A glycine sits just past the end of a helix in the ThiamineS protein of Syntrophomonadaceae, and with no side chain it leaves its backbone open to a binder. Here the binder is a nanobody. All structures and binding outcomes come from assessing computer-modelled interfaces, not from measurement.

Target: MQVTYKVIGELKKKVVPDSGDINLPAGATVGQLVAGLGLPDDLHLVAVVDGRRYKQSDVLQDGQEVVLVLPSVGG

Starting nanobody: QVQLVESGGGLVQPGGSLRLSCAASRSVSDFQHYGWYRQAPGKERESVASHIRGQSPQYADSVKGRFTISRDNAKNTVYLQMNSLKPEDTAVYYCTTVDARTFERSWGQGTQVTVSS

Backbone model:
């Protein structure tokens, strides 16, 4: 299956290219997408799909657009 | 599941060099991602070097210009060349991979690197 991803904010420095299409195994989760982009698993990132926050365990569907961002953290 | 075995760690003086090796049970070209993480006592594990299939290697800012990730496909081995080592590089270093077909991440058991005079 294929999804479109877009990385925004400071996370753009860690993912090249910062947007594009990626092929995933059927039934892949947000966490598998994050792993496939080589992102550190110690980041507290937010995934947004269809305007909703997804957890890393949430399953992605073919053709979805996934926006990845590091949330702003008040000190 | 991929078996990963790290070696090459040890005690080294500041300014010294080490080369870490990570022997994989299958060809390194079968991975979507391979890289190195490290964890010092009392700290969170951090990415040190990362290589995504089809892209240039990426490095943590603290190691840029000093560390180099590489591979030898004939030996199914990933390397981390560490130069100009500093006491703050002291940590357990873990090799990691992401399978190109399943996108499952695998971890090695880690190798200790200690930089002390």
């Amino acid at each position: 299956m294929q999804v479109t991803y877009k990385v925004i904010g400071e996370l753009k420095k860690k993912v090249v290219p910062d947007s594009g299409d990626i092929n995933l195994p059927a039934g892949a989760t947000v966490g598998q997408l994050v792993a496939g982009l080589g992102l550190p698993d110690d980041l507290h990132l937010v995934a947004v799909v269809d305007g909703r926050r997804y957890k890393q365990s949430d399953v992605l569907q073919d053709g979805q657009e996934v926006v990845l961002v590091l949330p702003s953290v008040g000190g | 599941q991929v078996q990963l075995v790290e070696s090459g760690g040890g005690l080294v003086q500041p300014g010294g060099s080490l080369r870490l090796s990570c022997a994989a049970s299958r060809s390194v070209s079968d991975f979507q991602h391979y890289g190195w993480y490290r964890q010092a006592p009392g700290k969170e594990r951090e990415s040190v070097a990362s290589h995504i299939r089809g892209q240039s290697p990426q490095y943590a800012d603290s190691v840029k210009g000093r560390f180099t990730i590489s591979r030898d496909n004939a030996k199914n081995t990933v390397y981390l060349q560490m130069n100009s080592l500093k006491p703050e590089d002291t940590a357990v270093y873990y090799c990691t991979t992401v399978d190109a077909r399943t996108f499952e991440r695998s971890w090695g058991q880690g190798t200790q690197v200690t930089v002390s005079s």

Numbering is sequential along each chain, not by antibody convention. The site includes the target's Val15–Pro17 loop, its helix from Gln32 to Leu37, and the loop beginning at that glycine, Gly38. Each mutant is compared with the working design, the best so far.

## Mutant 1

What is the predicted binding consequence of leucine in place of Gln58?

Result: Decline. In CDR2, glutamine only grazes the target's Val16, whereas leucine lies against Lys14, Val15 and Val16. The added contact does not explain the loss.

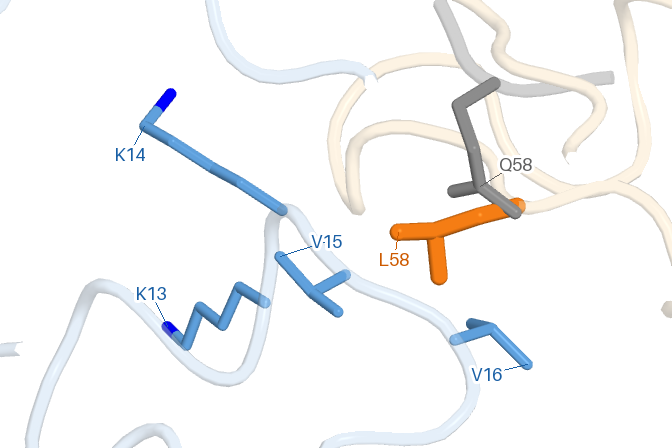
Leucine in place of Gln58 near target Lys14–Val16, with the old side chain gray, the new orange and target residues blue. Only one of the repeated predictions is pictured each time, with dashes for its possible hydrogen bonds; the description keeps to bonds found in a majority of the models.

## Mutant 2

Suppose we put asparagine in place of Ser50, phenylalanine in place of Ile52 and tyrosine in place of Phe103. Is that an upgrade?

Result: No, a large predicted downgrade, with no reliable pose. Originally, Ile52 meets the target's Leu37 and Gly38, and CDR3's Phe103 covers its Leu24, Pro25, Gln32 and Gly36. Added bulk may crowd either patch.

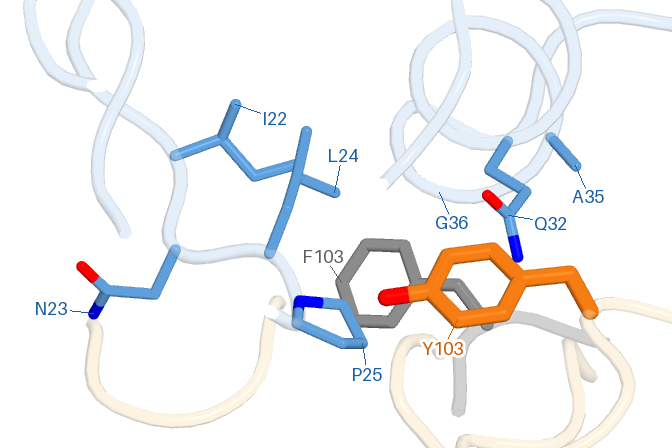
Tyrosine in place of Phe103, with target Leu24, Pro25, Gln32 and Gly36.

## Mutant 3

Does binding get worse or better with histidine in place of Gln55, alanine in place of Val98 and tyrosine in place of Arg101?

Result: Worse, the model predicts. Histidine trades a hydrogen bond to the target's Val16 backbone for contact with Pro17, and the shorter alanine scarcely reaches Ala35. The binder's Gln32 also loses its bond to the target's Gly36.

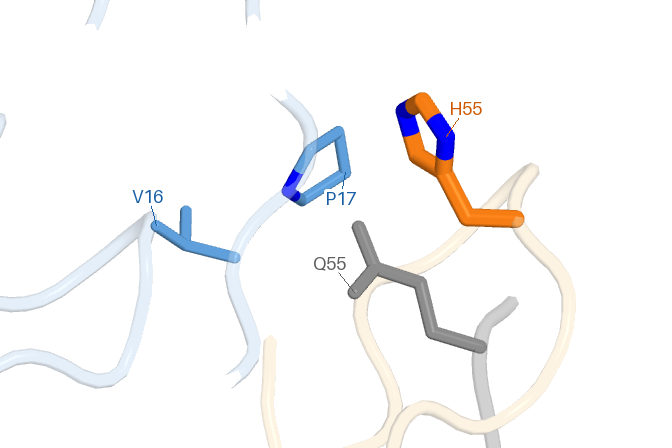
Histidine in place of Gln55, with target Val16 and Pro17.

## Mutant 4

What does glutamate in place of Ser50 do to predicted binding?

Result: Decline, and a steep one. Serine just brushes the target's Gly38, and the mutant cannot be placed confidently. A longer, charged side chain may be hard to bury here.

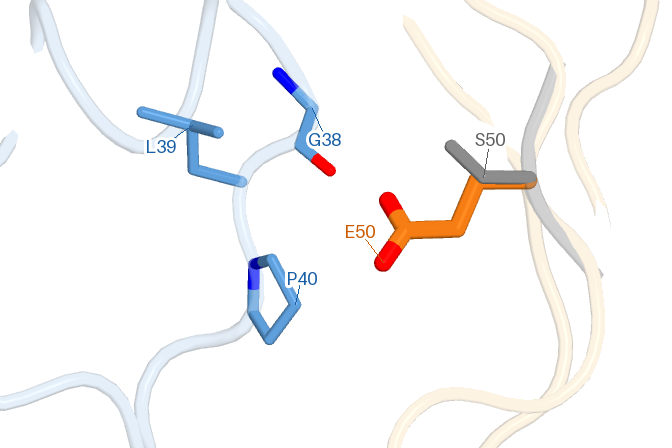
Glutamate in place of Ser50, laid onto the earlier pose beside target Gly38–Pro40.

## Mutant 5

Would tyrosine in place of His33 be an upgrade?

Result: Yes, a predicted upgrade, and this becomes the working design. Both CDR1 rings rest on the target's Gly38, whose bare backbone plausibly suits a broad, flat side chain. The pose shifts: the binder's Ser47 meets the target's Val15, Ser50 hydrogen-bonds to that residue's backbone, and Ile52 reaches Pro17. Hydrogen bonds from the binder's Gln32 and Thr102 are lost.

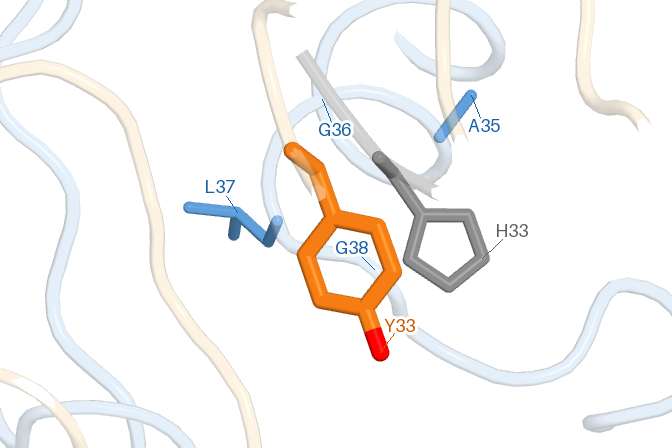
Tyrosine in place of His33, with target Ala35–Gly38.

## Mutant 6

Is binding worse or better with threonine in place of Gln32, valine in place of Ser50 and tryptophan in place of Gln58?

Result: Much worse, by prediction. Threonine keeps the target's Gly36 but loses Ile22, valine cannot make serine's hydrogen bond, and tryptophan gives up Val15. The binder's Arg105 also loses its bond to the target's Leu39.

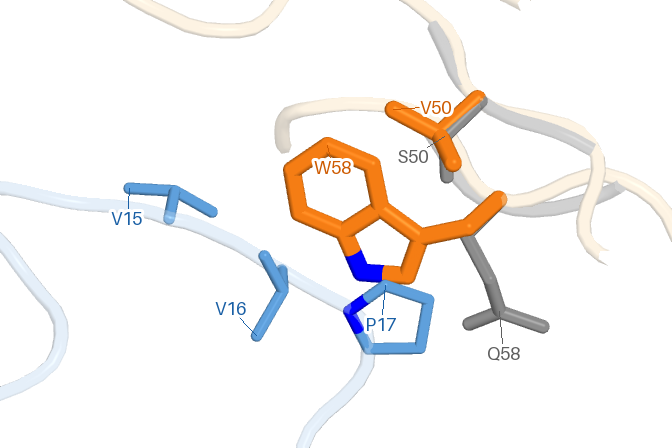
Tryptophan in place of Gln58 and valine in place of Ser50 near target Val15–Pro17, with the old binder laid onto the new pose.

## Mutant 7

What verdict describes binding with phenylalanine in place of Tyr33, tyrosine in place of Ser50 and leucine in place of Phe103?

Result: Decline, predicted to be large. Phenylalanine still covers the target's Gly38, but leucine misses Gly36, and position 50's hydrogen bond moves to Val16. Contacts with the target's Val15, Pro17 and Pro40 drop away elsewhere, suggesting a disturbed fit.

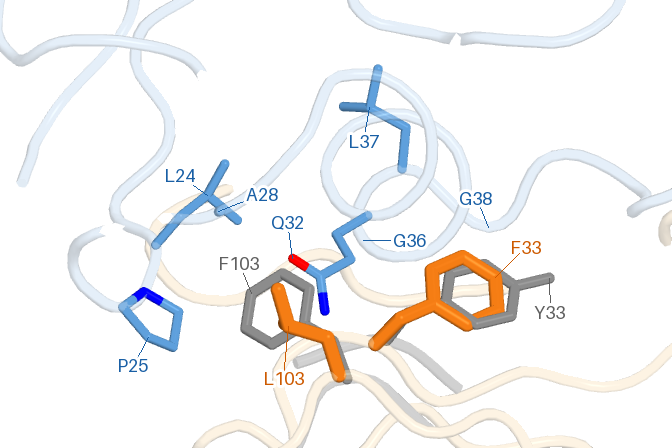
Leucine in place of Phe103 and phenylalanine in place of Tyr33, with target Leu24, Pro25, Gly36 and Gly38.

## Mutant 8

Suppose methionine goes in place of Ile52. Is that an upgrade?

Result: No, a severe predicted downgrade, without a trustworthy pose. Isoleucine nestles against the target's Pro17 and Leu37. Methionine is also hydrophobic, so its longer, unbranched shape is the likelier problem.

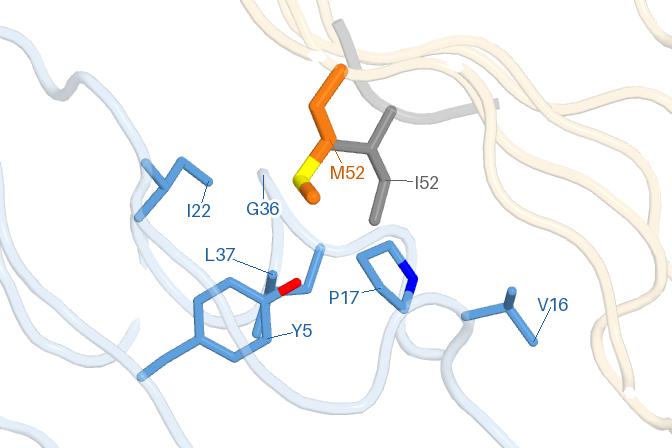
Methionine in place of Ile52, with target Pro17 and Leu37.

## Mutant 9

Does binding worsen or improve with asparagine in place of Ser50, phenylalanine in place of Tyr59 and histidine in place of Arg105?

Result: It is expected to worsen. Asparagine bonds to the target's Val16 instead of Val15, and position 59 stays peripheral. Histidine still touches the target's Gly38 but lacks the long arginine's hydrogen bonds to the Gly38 and Leu39 backbone, a plausible cost.

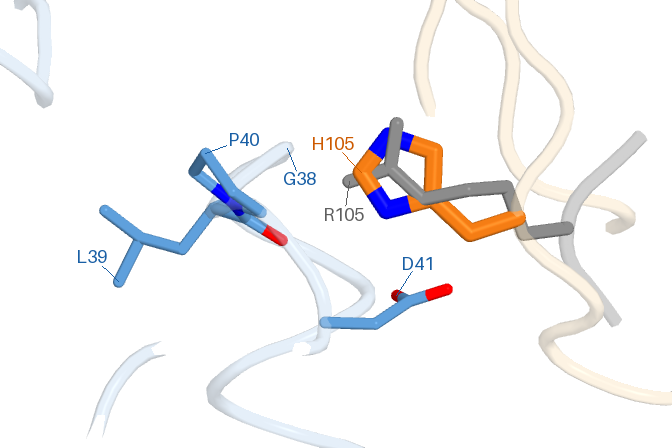
Histidine in place of Arg105, with target Gly38–Asp41.

## Mutant 10

How does tyrosine in place of Gln58 affect predicted binding?

Result: Decline. Both side chains lie along the target's Val15–Pro17, but the binder's Ile52 now loses Pro17. The ring may disturb its neighbour while adding no new partner.

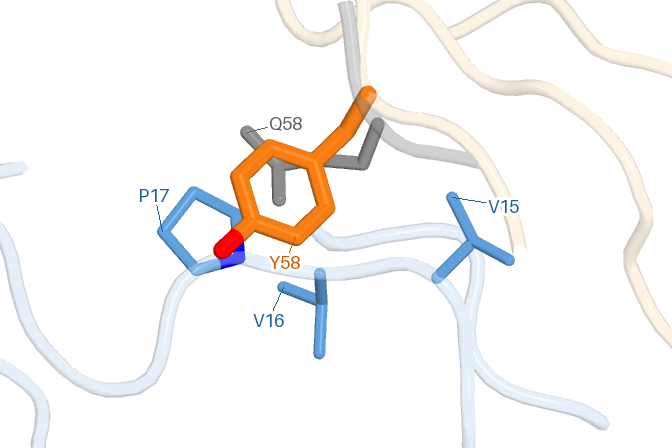
Tyrosine in place of Gln58, with target Val15–Pro17.

## Mutant 11

Would threonine in place of Tyr33, leucine in place of Arg101 and alanine in place of Arg105 be an upgrade?

Result: No, a major predicted downgrade, and the pose is uncertain. Arg101 hardly contacts the target, but Tyr33 and Arg105 both engage its Gly38. Shortening them together probably leaves that loop unsupported.

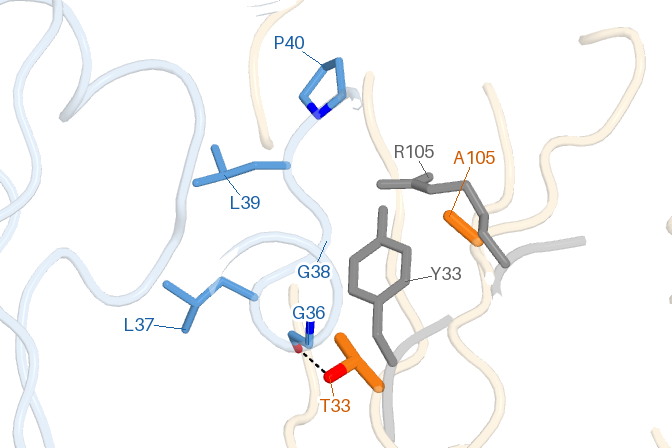
Threonine in place of Tyr33 and alanine in place of Arg105, with target Gly36–Pro40.

## Mutant 12

Is binding worse or better with glycine in place of Ser50, arginine in place of Ile52 and isoleucine in place of Val98?

Result: Far worse, in a prediction that yields no dependable pose. Glycine has no hydroxyl to offer the target's Val15, and arginine brings charge to the nonpolar Pro17 and Leu37. Either could contribute, as could extra bulk at its Ala35.

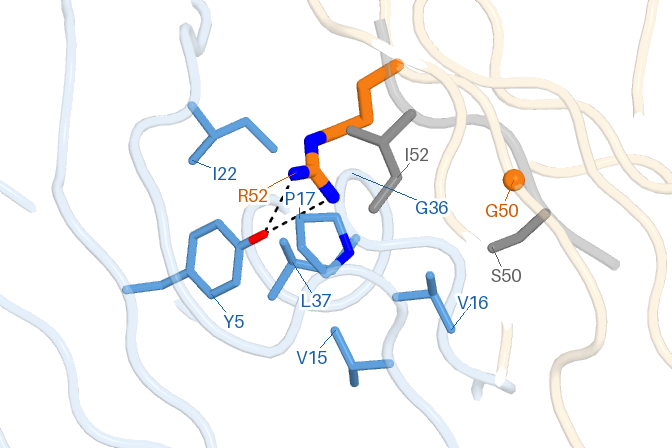
Arginine in place of Ile52 and glycine in place of Ser50, with target Val15, Pro17 and Leu37.

## Mutant 13

What verdict sums up binding with leucine in place of Ser50?

Result: Decline, a sharp one in the model. Leucine touches the target's Val15 but cannot replace serine's hydrogen bond, and the binder's Gln58 loses hold of Val15. The space seems to suit something small and polar.

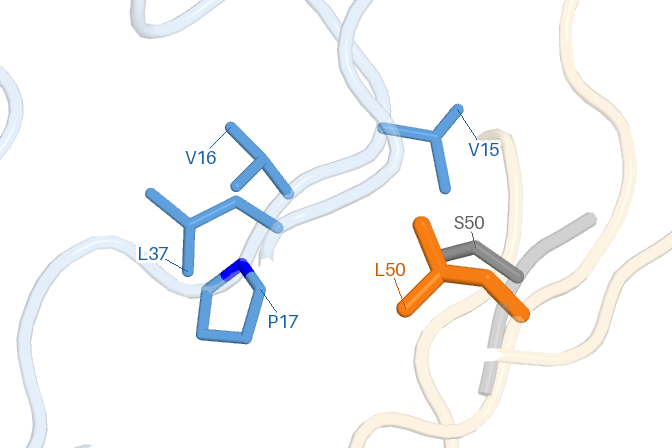
Leucine in place of Ser50, with target Val15–Pro17 and Leu37.

## Mutant 14

Suppose we use histidine in place of Gln55, tyrosine in place of Gln58 and arginine in place of Val98. Is that an upgrade?

Result: No, a large computed downgrade, with no convincing pose. The swaps replace Gln55, which bonds to the target's Tyr5 and Asp21 backbone, put a long, charged side chain by its Ala35, and repeat mutant 10's tyrosine. Their effects cannot be separated.

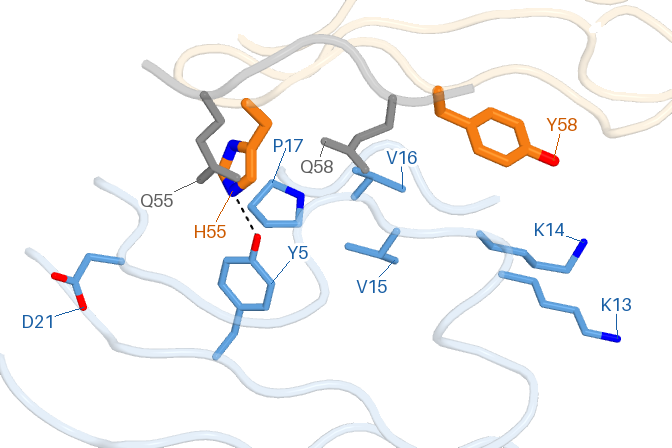
Histidine in place of Gln55 and tyrosine in place of Gln58, with target Tyr5, Val15–Pro17 and Asp21.

## Mutant 15

Does binding get worse or better with aspartate in place of Gln32, asparagine in place of Tyr33 and arginine in place of Ser50?

Result: Much worse, the model suggests, and it settles on no clear pose. The ring over the target's Gly38 is gone, and charges arrive where the binder met Ile22, Gly36 and Val15, probably poor partners for them.

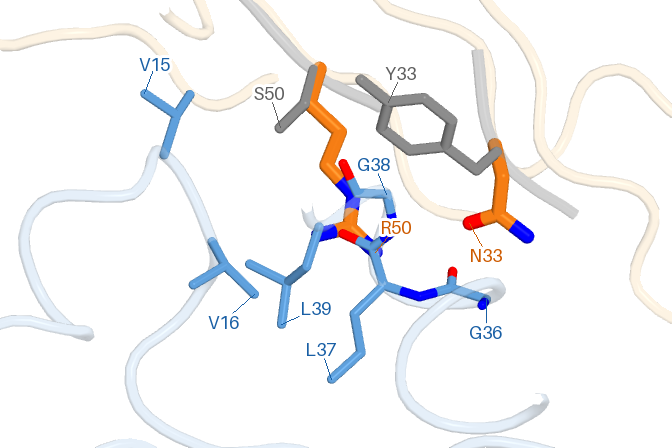
Arginine in place of Ser50 and asparagine in place of Tyr33, laid onto the earlier pose near target Val15 and Gly38.

## Mutant 16

What binding change follows from isoleucine in place of Tyr59, glutamine in place of Arg101 and serine in place of Thr102?

Result: None to speak of is predicted, so the working design stays. Before and after, these positions only skim the target's Val15, Pro25 and Gln32, respectively, which may explain their tolerance.

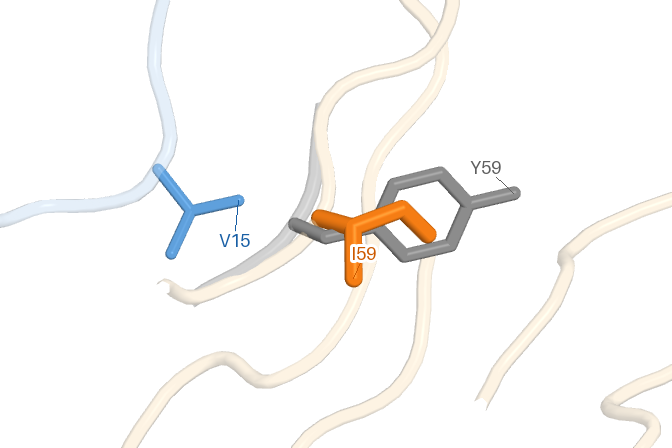
Isoleucine in place of Tyr59, with target Val15.

## Mutant 17

Would valine in place of Ile52, arginine in place of Gln58 and arginine in place of Thr102 be an upgrade?

Result: Yes, a predicted upgrade, and all three swaps are kept. The smaller valine retains the target's Pro17 and Leu37, Arg58 lies along Val16 and Pro17, and Arg102's backbone bonds to the target's Gln32. The binder's Gln32 regains its bond to Gly36, and Phe103 reaches the target's Ile22. Ser50 and Gln55 lose their bonds to the target's Val15 and Asp21, so those appear dispensable. No one swap can take the credit.

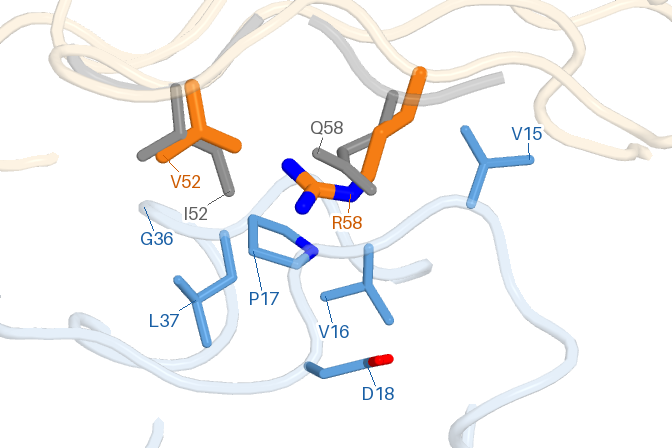
Arginine in place of Gln58 and valine in place of Ile52, with target Val15–Pro17 and Leu37.

## What the target wants

Mutant 17 is best overall, carrying Tyr33, Val52, Arg58 and Arg102. It is predicted to bind far better than the start, with moderate confidence in its interface.

Final nanobody: QVQLVESGGGLVQPGGSLRLSCAASRSVSDFQYYGWYRQAPGKERESVASHVRGQSPRYADSVKGRFTISRDNAKNTVYLQMNSLKPEDTAVYYCTTVDARRFERSWGQGTQVTVSS

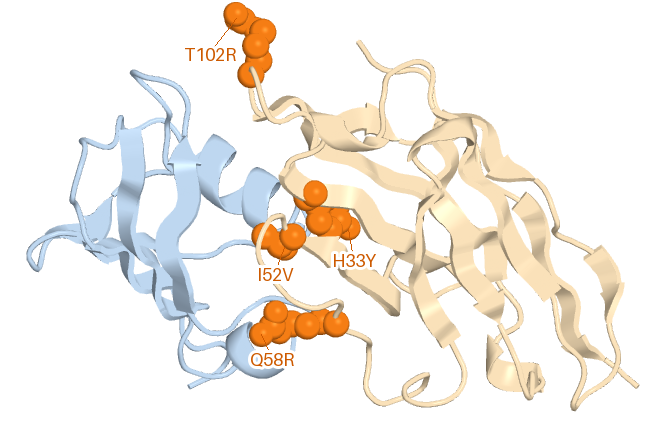
The final complex, target pale blue and binder pale orange, with side chains that differ from the start as orange spheres.

The predictions favor tyrosine at binder position 33 over the target's Gly38, the only gain traced to a single swap. They also favor a compact, branched hydrophobe at 52 against Pro17 and Leu37, and a small serine at 50.

The best design keeps Phe103 on the target's Ile22–Pro25 patch and helix, Val98 on its Ala35, and hydrogen bonds from Gln32, Tyr37, Gln55 and Arg105, mostly to target backbone. Arginines at 58 and 102 are supported only in combination with Val52.

The predictions argue against bulk or charge at 50, longer side chains at 52, leucine or aromatic rings at 58, and stripping away the side chains around the target's Gly38.